A methionine on a helix of MksE, a condensin complex protein from Alteromonadaceae, sits amid the site studied here, with hydrophobic neighbors close by and charged residues around the rim. The structures and outcomes that follow come from computation, not measurement, and real binding may differ.

Target sequence, possibly a single domain: MYNTDLSVEIYQTLTAGKIINNWMLNNSGQWISNPLFEEIMNNLSTYATQYEMSGQELVRNKDFVYLRKGAELSEDVKTDVTMKAALLLLMLGKYINEQNYRFSKLTEQNGGITKTDILALQEIDDVQELIEKARLKSDLYTEFKNVLINRNLLLELPGNERFILSDAGRTFYEEVVRLYLEPELHI

Starting design, a 65-residue minibinder: EEEEEEEDDEDEEEEEEEEEEYAEELDEAMLLALSSLGGSSPPPLSLSPAQLKAARKALRKFMNL

In silico complex, binder last:
Amino acid sequence: MYNTDLSVEIYQTLTAGKIINNWMLNNSGQWISNPLFEEIMNNLSTYATQYEMSGQELVRNKDFVYLRKGAELSEDVKTDVTMKAALLLLMLGKYINEQNYRFSKLTEQNGGITKTDILALQEIDDVQELIEKARLKSDLYTEFKNVLINRNLLLELPGNERFILSDAGRTFYEEVVRLYLEPELHI
Amino acid sequence: EEEEEEEDDEDEEEEEEEEEEYAEELDEAMLLALSSLGGSSPPPLSLSPAQLKAARKALRKFMNL
Repeated sequence: MYNTDLSVEIYQTLTAGKIINNWMLNNSGQWISNPLFEEIMNNLSTYATQYEMSGQELVRNKDFVYLRKGAELSEDVKTDVTMKAALLLLMLGKYINEQNYRFSKLTEQNGGITKTDILALQEIDDVQELIEKARLKSDLYTEFKNVLINRNLLLELPGNERFILSDAGRTFYEEVVRLYLEPELHI
Repeated sequence: EEEEEEEDDEDEEEEEEEEEEYAEELDEAMLLALSSLGGSSPPPLSLSPAQLKAARKALRKFMNL
């Protein structure tokens, strides 16, 4: 039997375009199980039916859940959040490579990328070219907030505006790299 | 002069051309971003426009935000 309070929170989260990760950060920056994810997995047919009735697909794996638009909607490239997210994630990859960090800098609680790091990113000539070509806002931190942080692709650690990838964020980054660098294998 | 049935479709064509130009610019941005991932030894990237478009479609199929 589904939990009514959790189903409301799930609805509000998913319809706001946010991903529900299996693992989330508490106020101390520790990984804890996400009760919204558990609720969905324990009542999967109920939740899948609910969103299917509104023309959406509840996409899940062991790590995260999100809503995919199931209707034949216009895929306006100018409003394509997916491609913007991909570019912002690749900017992070660029940054950690240039700083000679390991990828674990983006995934471990004792690592992370700060707001200061993102402000440094936006001053790089190559990144400025990316911003122009992708028509991103010149305030790059606002783009990171709206596209990655508010959608739970990046998670904030307590304190100093420091961020790490969620499981969904890591998975999406890895798929971006795979699809563009291994095109014969992206089926 | 009795040309009252002139319909103006140029706005739709112009919007479609702008969308295609933006998609091409996005594909170029992706290529530029990926080429910069290599650090001291960037990977060779030889993706055609068709491959870039296919990768973009596959990415949206994988996760449509």

The binder lays two helices across the site. That methionine, the target's M83, meets binder L26 and M30 from the first helix and R56 and L59 from the second. All mutations are in the binder.

## Trial 1

E19R+L32Y+K61R probably leaves the binder holding the target about as tightly, going by the prediction. On the first helix, Y32 keeps the leucine's contact with target L130, gives up E129 and hydrogen-bonds to D126. R19 ends a like-charge approach to target D76 but finds no lasting partner, while R61 makes a backbone hydrogen bond with target R68. The starting design stays.

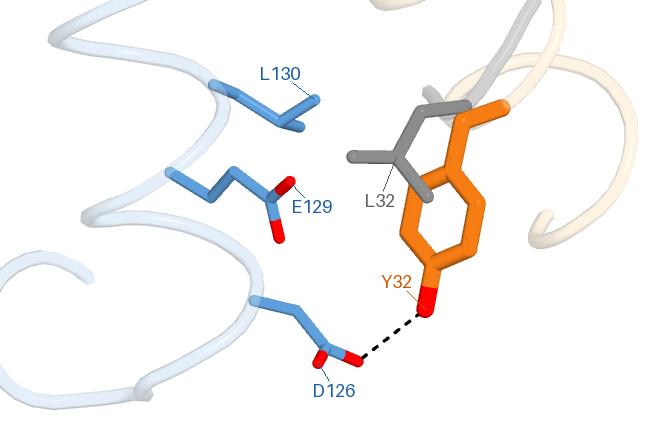
L32Y beside target D126, E129 and L130, with the old side chain gray, the new one orange and target residues blue. Only one of the repeated predictions is pictured each time, with dashes for its possible hydrogen bonds; the text follows the consensus of the predictions, so the two can differ.

## Trial 2

The predicted affinity of E25V+L59H+N64E comes out far behind the best design so far, with no reliable placement on the target. Valine cannot keep E25's salt bridge to target R135, and polar histidine may suit L59's hydrophobic surroundings (target M83, F172, V176 and L179) poorly. N64 only grazes the target. The blame cannot be divided.

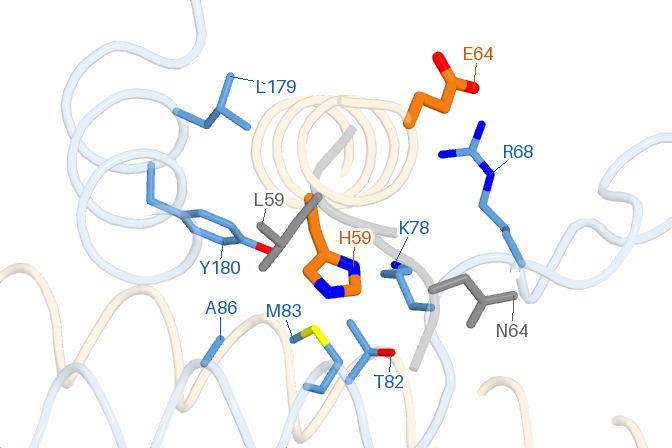
L59H+N64E near target R68, T82, M83 and L179.

## Trial 3

I read A29W+M30I+S36E as a large predicted loss for binding, and the modelled complex is too uncertain to interpret. In the starting design, M30 reaches target M83, A86, L87, L90 and Y180, a spread that shorter, branched isoleucine may not cover. Tryptophan may crowd target L87 and K133, and glutamate adds charge beside target K94.

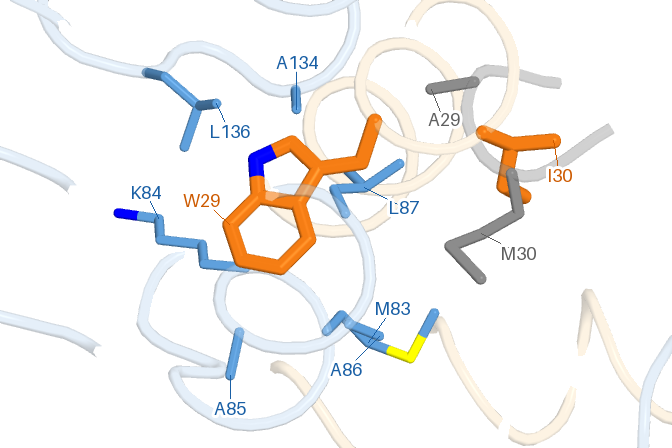
A29W+M30I with target M83, A86, L87 and A134.

## Trial 4

Predicted affinity for A29M+A55M+N64V goes down. M29 adds target E129 and L130 to the alanine's contacts, M55 still meets Y180, and V64 rests against R68. However, binder E28 loses its salt bridge to target K133, and binder L45 and L47 leave target L181 and Y180. The larger side chains may gain locally while disturbing the fit elsewhere.

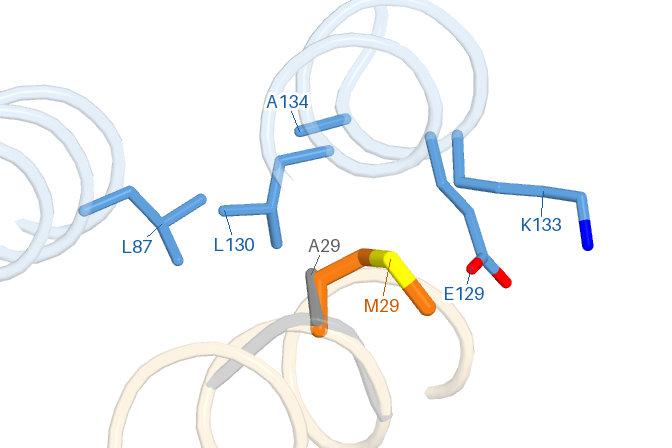
A29M among target L87, E129, L130 and K133.

## Trial 5

With E18M+R56T+L59Y, the binder is expected to bind about as tightly as before. M18 forfeits the salt bridge to target K78. On the second helix, T56 stays against target M83 and hydrogen-bonds to Y180. Y59 leaves M83 but keeps V176 and L179, and hydrogen-bonds to the backbone of target F172. Gains and losses may cancel, and nothing is carried forward.

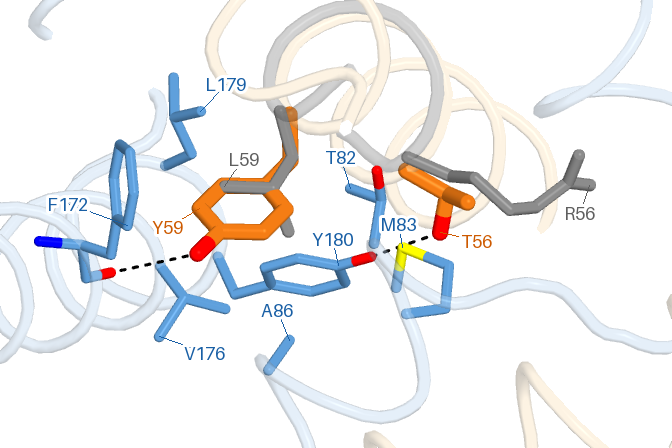
R56T+L59Y near target M83, F172, V176 and Y180.

## Trial 6

For M30P+F62A+N64G, computed affinity falls far behind, and no trustworthy complex emerges. Proline removes M30's hydrophobic reach and tends to break a helix. Alanine strips away the ring that lies against target T171, F172 and E175, while glycine loosens the binder's tail. Any of these could contribute.

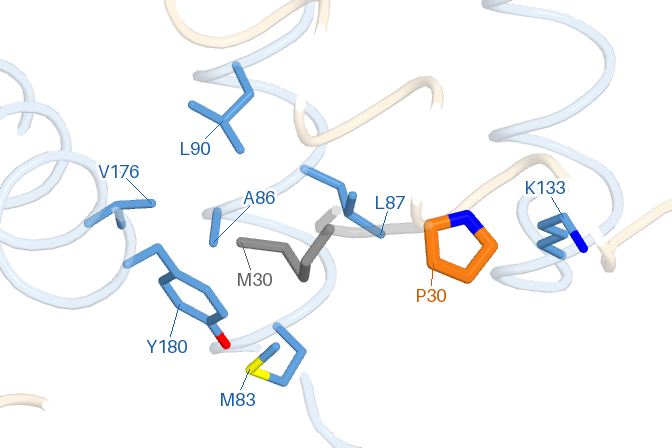
M30P with target M83, L87, L90 and Y180.

## Trial 7

As I read the prediction, E28Y+A29Y+L52I is a large loss for binding. The binder's position becomes uncertain, so only the old contacts offer clues. Y28 cannot form the glutamate's salt bridge to target K133, Y29 again puts bulk where alanine meets target L87, and I52 reshapes a contact with target Y180.

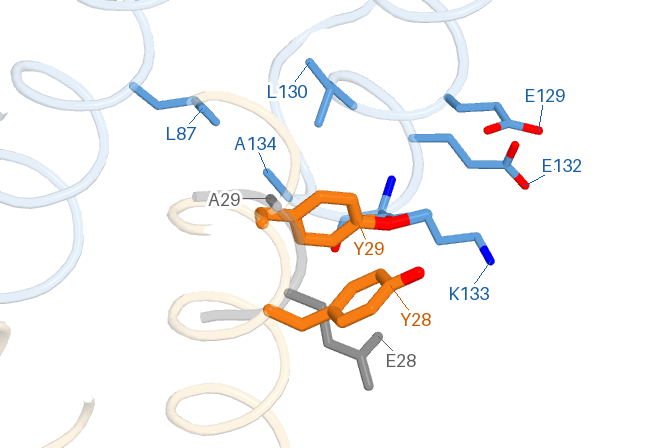
E28Y+A29Y near target L87, L130, K133 and A134.

## Trial 8

The A29M+A33Y+R56E variant drops sharply in predicted affinity and has no dependable binding geometry. A33 faces target L90 and L130, where a tyrosine may not fit, and E56 reverses a charge beside target M83. M29 still allows a complex in trial 4, so it probably does not explain this result alone.

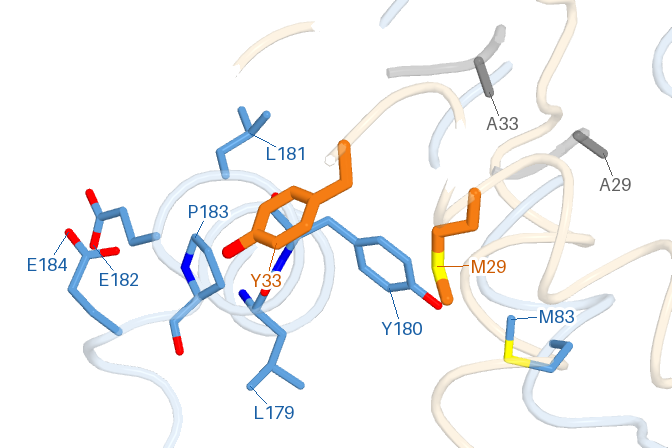
A29M+A33Y with target M83, L179, Y180 and L181.

## Trial 9

E19L+L37F+R60V likely leaves modelled binding about as tight. At the end of the first helix, F37 keeps target G93 and adds L90, K94 and Y173, but loses the backbone hydrogen bond to N97. V60 trades a salt bridge with target D80 for contact with K78, T79 and T82. L19 touches target D76, while binder E18 loses its salt bridge. The starting design remains.

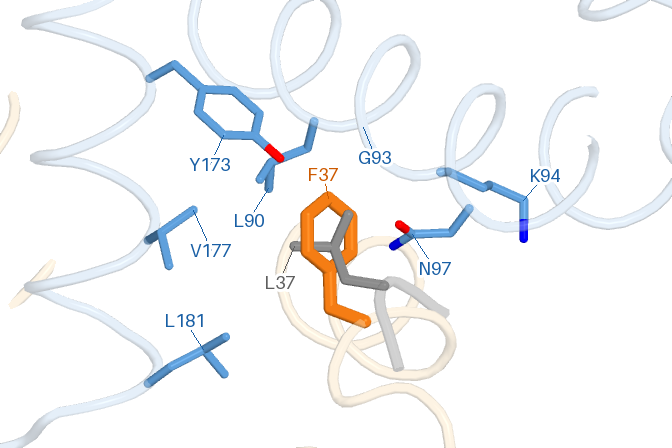
L37F near target L90, G93, K94 and Y173.

## Trial 10

Set against the best design so far, E25L+L26I+L45R comes out far behind in predicted affinity, with no credible docked arrangement. The salt bridge to target R135 is removed again. Isoleucine moves a branch toward the backbone where L26 fits against target M83 and A134, and R45 replaces a loop leucine's hydrophobic contact with target L181.

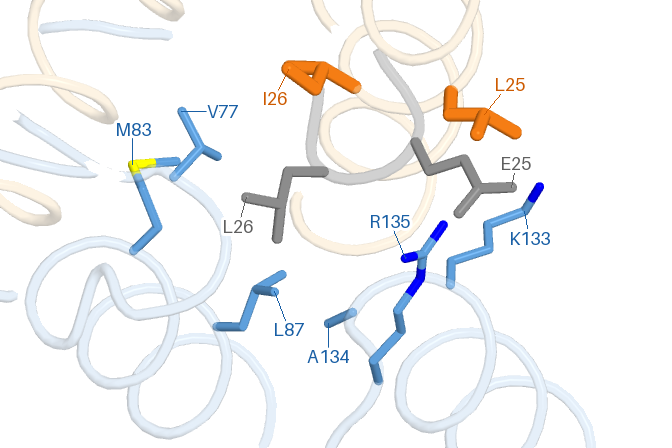
E25L+L26I with target M83, K133, A134 and R135.

## Trial 11

To my eye, E19Y+G39N+R60Y is a non-event for predicted binding. Y60 replaces the salt bridge to target D80 with a hydrogen bond and lies against T82 and M83. Y19 and N39 only brush the target, and binder E18 loses its pairing with K78. Both salt bridges appear dispensable, but the variant is not kept.

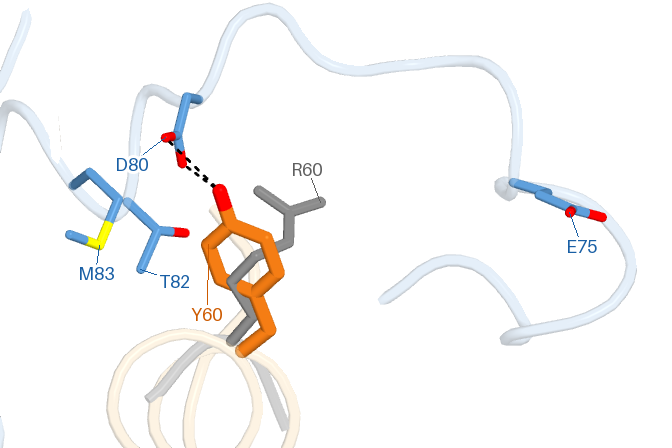
R60Y beside target D80, T82 and M83.

## Trial 12

Predicted affinity for L32Y+A58R+R60V goes up, and this becomes the best design so far. Y32 hydrogen-bonds to target D126 and lies along E129, L130 and K133, suiting a patch that is part polar and part hydrophobic. V60 settles against target T79 and T82, while binder Y22 and L26 now touch target D80. R58 keeps contact with target L179 despite approaching the like-charged R178. L32Y and R60V each appeared in a neutral variant earlier, so the credit belongs to the combination.

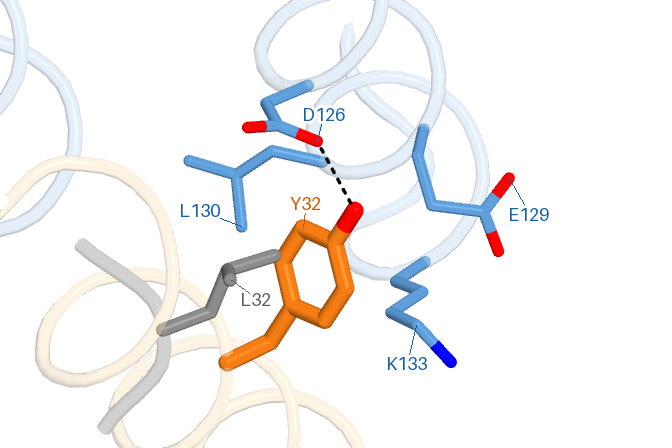
L32Y alongside target D126, E129, L130 and K133.

## Trial 13

D27L+L59F+L65Y probably leaves the binder far less tightly bound in the model, and shifts its position. In the tail, Y65 loses the leucine's backbone hydrogen bonds to target T82 and R151. F59 keeps target V176 and L179 but leaves F172, and binder M30 comes away from target M83 and L87. L27 remains marginal. Ring size alone is an incomplete explanation, since Y59 was tolerated in trial 5.

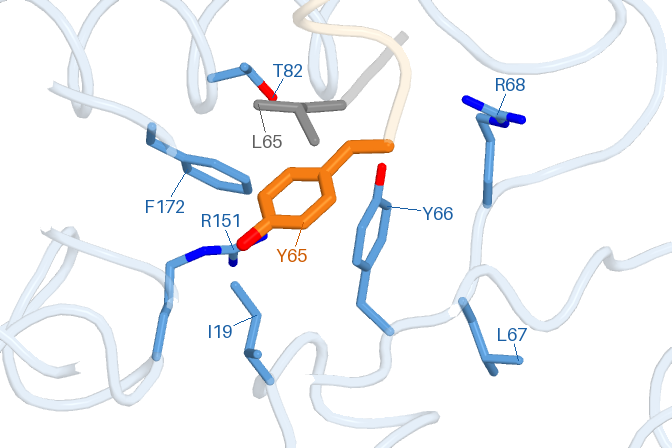
L65Y near target I19, Y66, T82 and R151.

## Trial 14

The computed affinity of E15D+A33G+F62Y comes out about even with the best design so far, which stays. Y62 preserves the backbone hydrogen bond to target Y66, adds one to R68, and lies against F172 and E175, so either aromatic ring seems acceptable. G33 only skims the target, and position 15 makes no lasting contact as either acid.

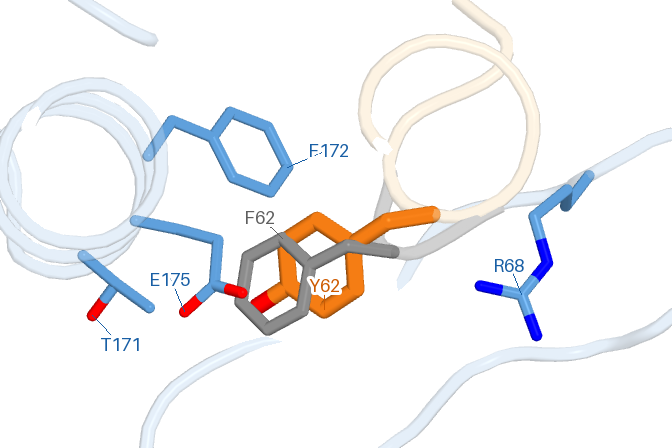
F62Y beside target R68, T171, F172 and E175.

## Trial 15

I take A33V+A55W+F62A as a predicted loss for binding, and the binder shifts. A62 gives up the ring's contacts with target T171 and E175, and its backbone hydrogen bond moves from Y66 to R68. V33 adds target L90 and K94, and W55 spreads from Y180 onto M83, V176 and L179. That added bulk may displace the helices, as binder L26 leaves target D80 and A29 leaves L87.

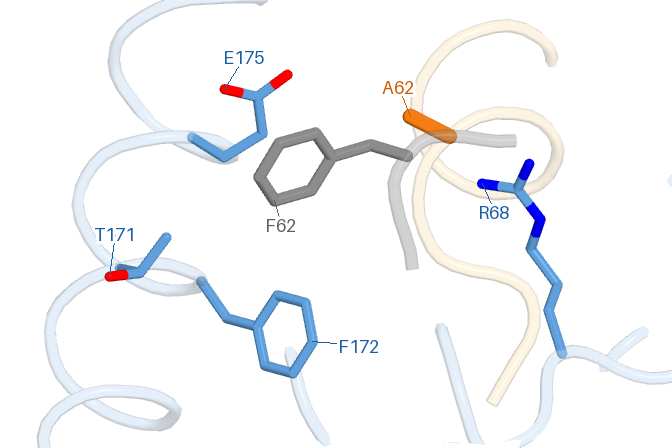
F62A near target R68, T171, F172 and E175.

## Trial 16

For E16D+L26I+R56I, predicted affinity goes down steeply, and no convincing complex forms. E16 has no regular target partner. L26 sits against target D80, M83 and A134, while R56 touches T79 and M83. Both variants carrying L26I fare badly, suggesting that leucine's shape matters, though neither isolates it.

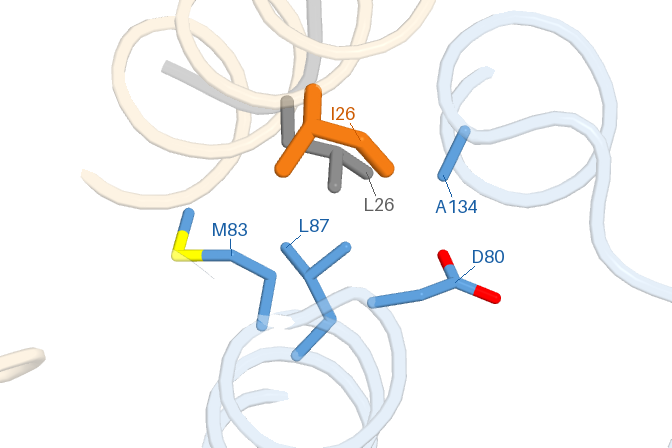
L26I among target D80, M83, L87 and A134.

## Trial 17

Y22L+L34Y+R56S is expected to leave the binder much less tightly bound, and its placement is unresolved. Leucine cannot supply Y22's hydrogen bond to the backbone of target A134, nor its flat ring beside K84 and R135. Y34 may crowd target Y180 and L181. S56 shortens the side chain at target M83, though small threonine was tolerated there in trial 5.

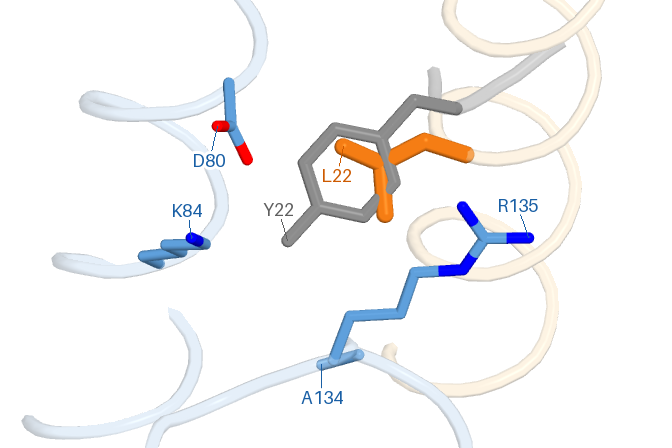
Y22L near target D80, K84, A134 and R135.

## Trial 18

Against the best design so far, E20R+L37F+G39V comes out ahead in predicted affinity and is kept. F37 extends from target M91 and K94 to L90, D126, V127 and L130, with a backbone hydrogen bond to N97. In the following loop, V39 meets target L90 and G93 where glycine had no steady contact. R20 stays clear of the target. Fuller hydrophobic coverage around L90 plausibly helps, but F37 was also in a neutral variant, so no single mutation earns the credit.

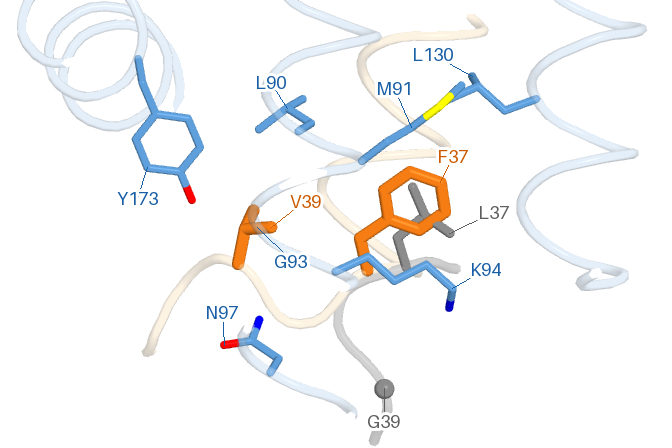
L37F+G39V near target L90, M91, G93, K94 and L130.

## The best design

The best design overall carries E20R+L32Y+L37F+G39V+A58R+R60V. It is predicted to bind better than the start, with a confidently modelled interface.

Final sequence: EEEEEEEDDEDEEEEEEEEREYAEELDEAMLYALSSFGVSSPPPLSLSPAQLKAARKRLVKFMNL

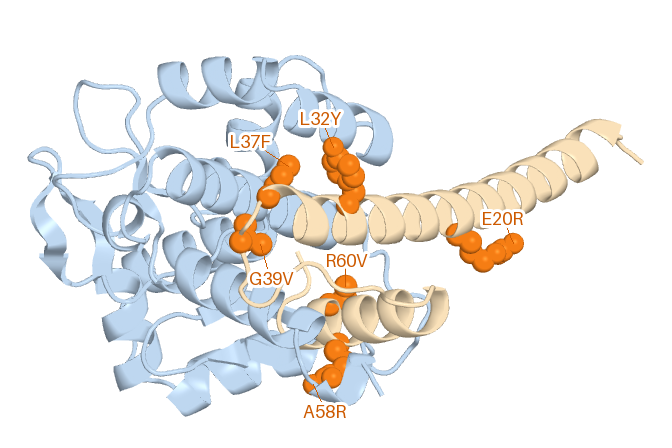
The final complex, with the target pale blue, the binder pale orange and the side chains that differ from the start as orange spheres.

## What this target wants

The predictions favor a hydrophobic core, with binder L26 and M30 against target M83, L34 against L90 and Y180, and leucine or possibly tyrosine at 59 against V176 and L179. They favor an aromatic ring at 62 beside target F172, and a tail ending in L65, whose backbone hydrogen-bonds to target T82 and R151.

At the rim, the favored design keeps binder Y22 and E25 beside target A134 and R135. Its predicted gains come with Y32 at target D126, V60 at T79 and T82, and F37 and V39 around L90, always within combinations. Binder positions 18, 19 and 60 appear to tolerate varied chemistry.

The predictions lean against enlarging the alanines at 29, 33 and 55, putting isoleucine at 26, replacing M30, or removing the ring at 62. Because every trial changes several residues, these cautions remain inferences. The broad preference is for small side chains where the helices lie close to the target, with larger ones where they can extend the interface without displacing the core.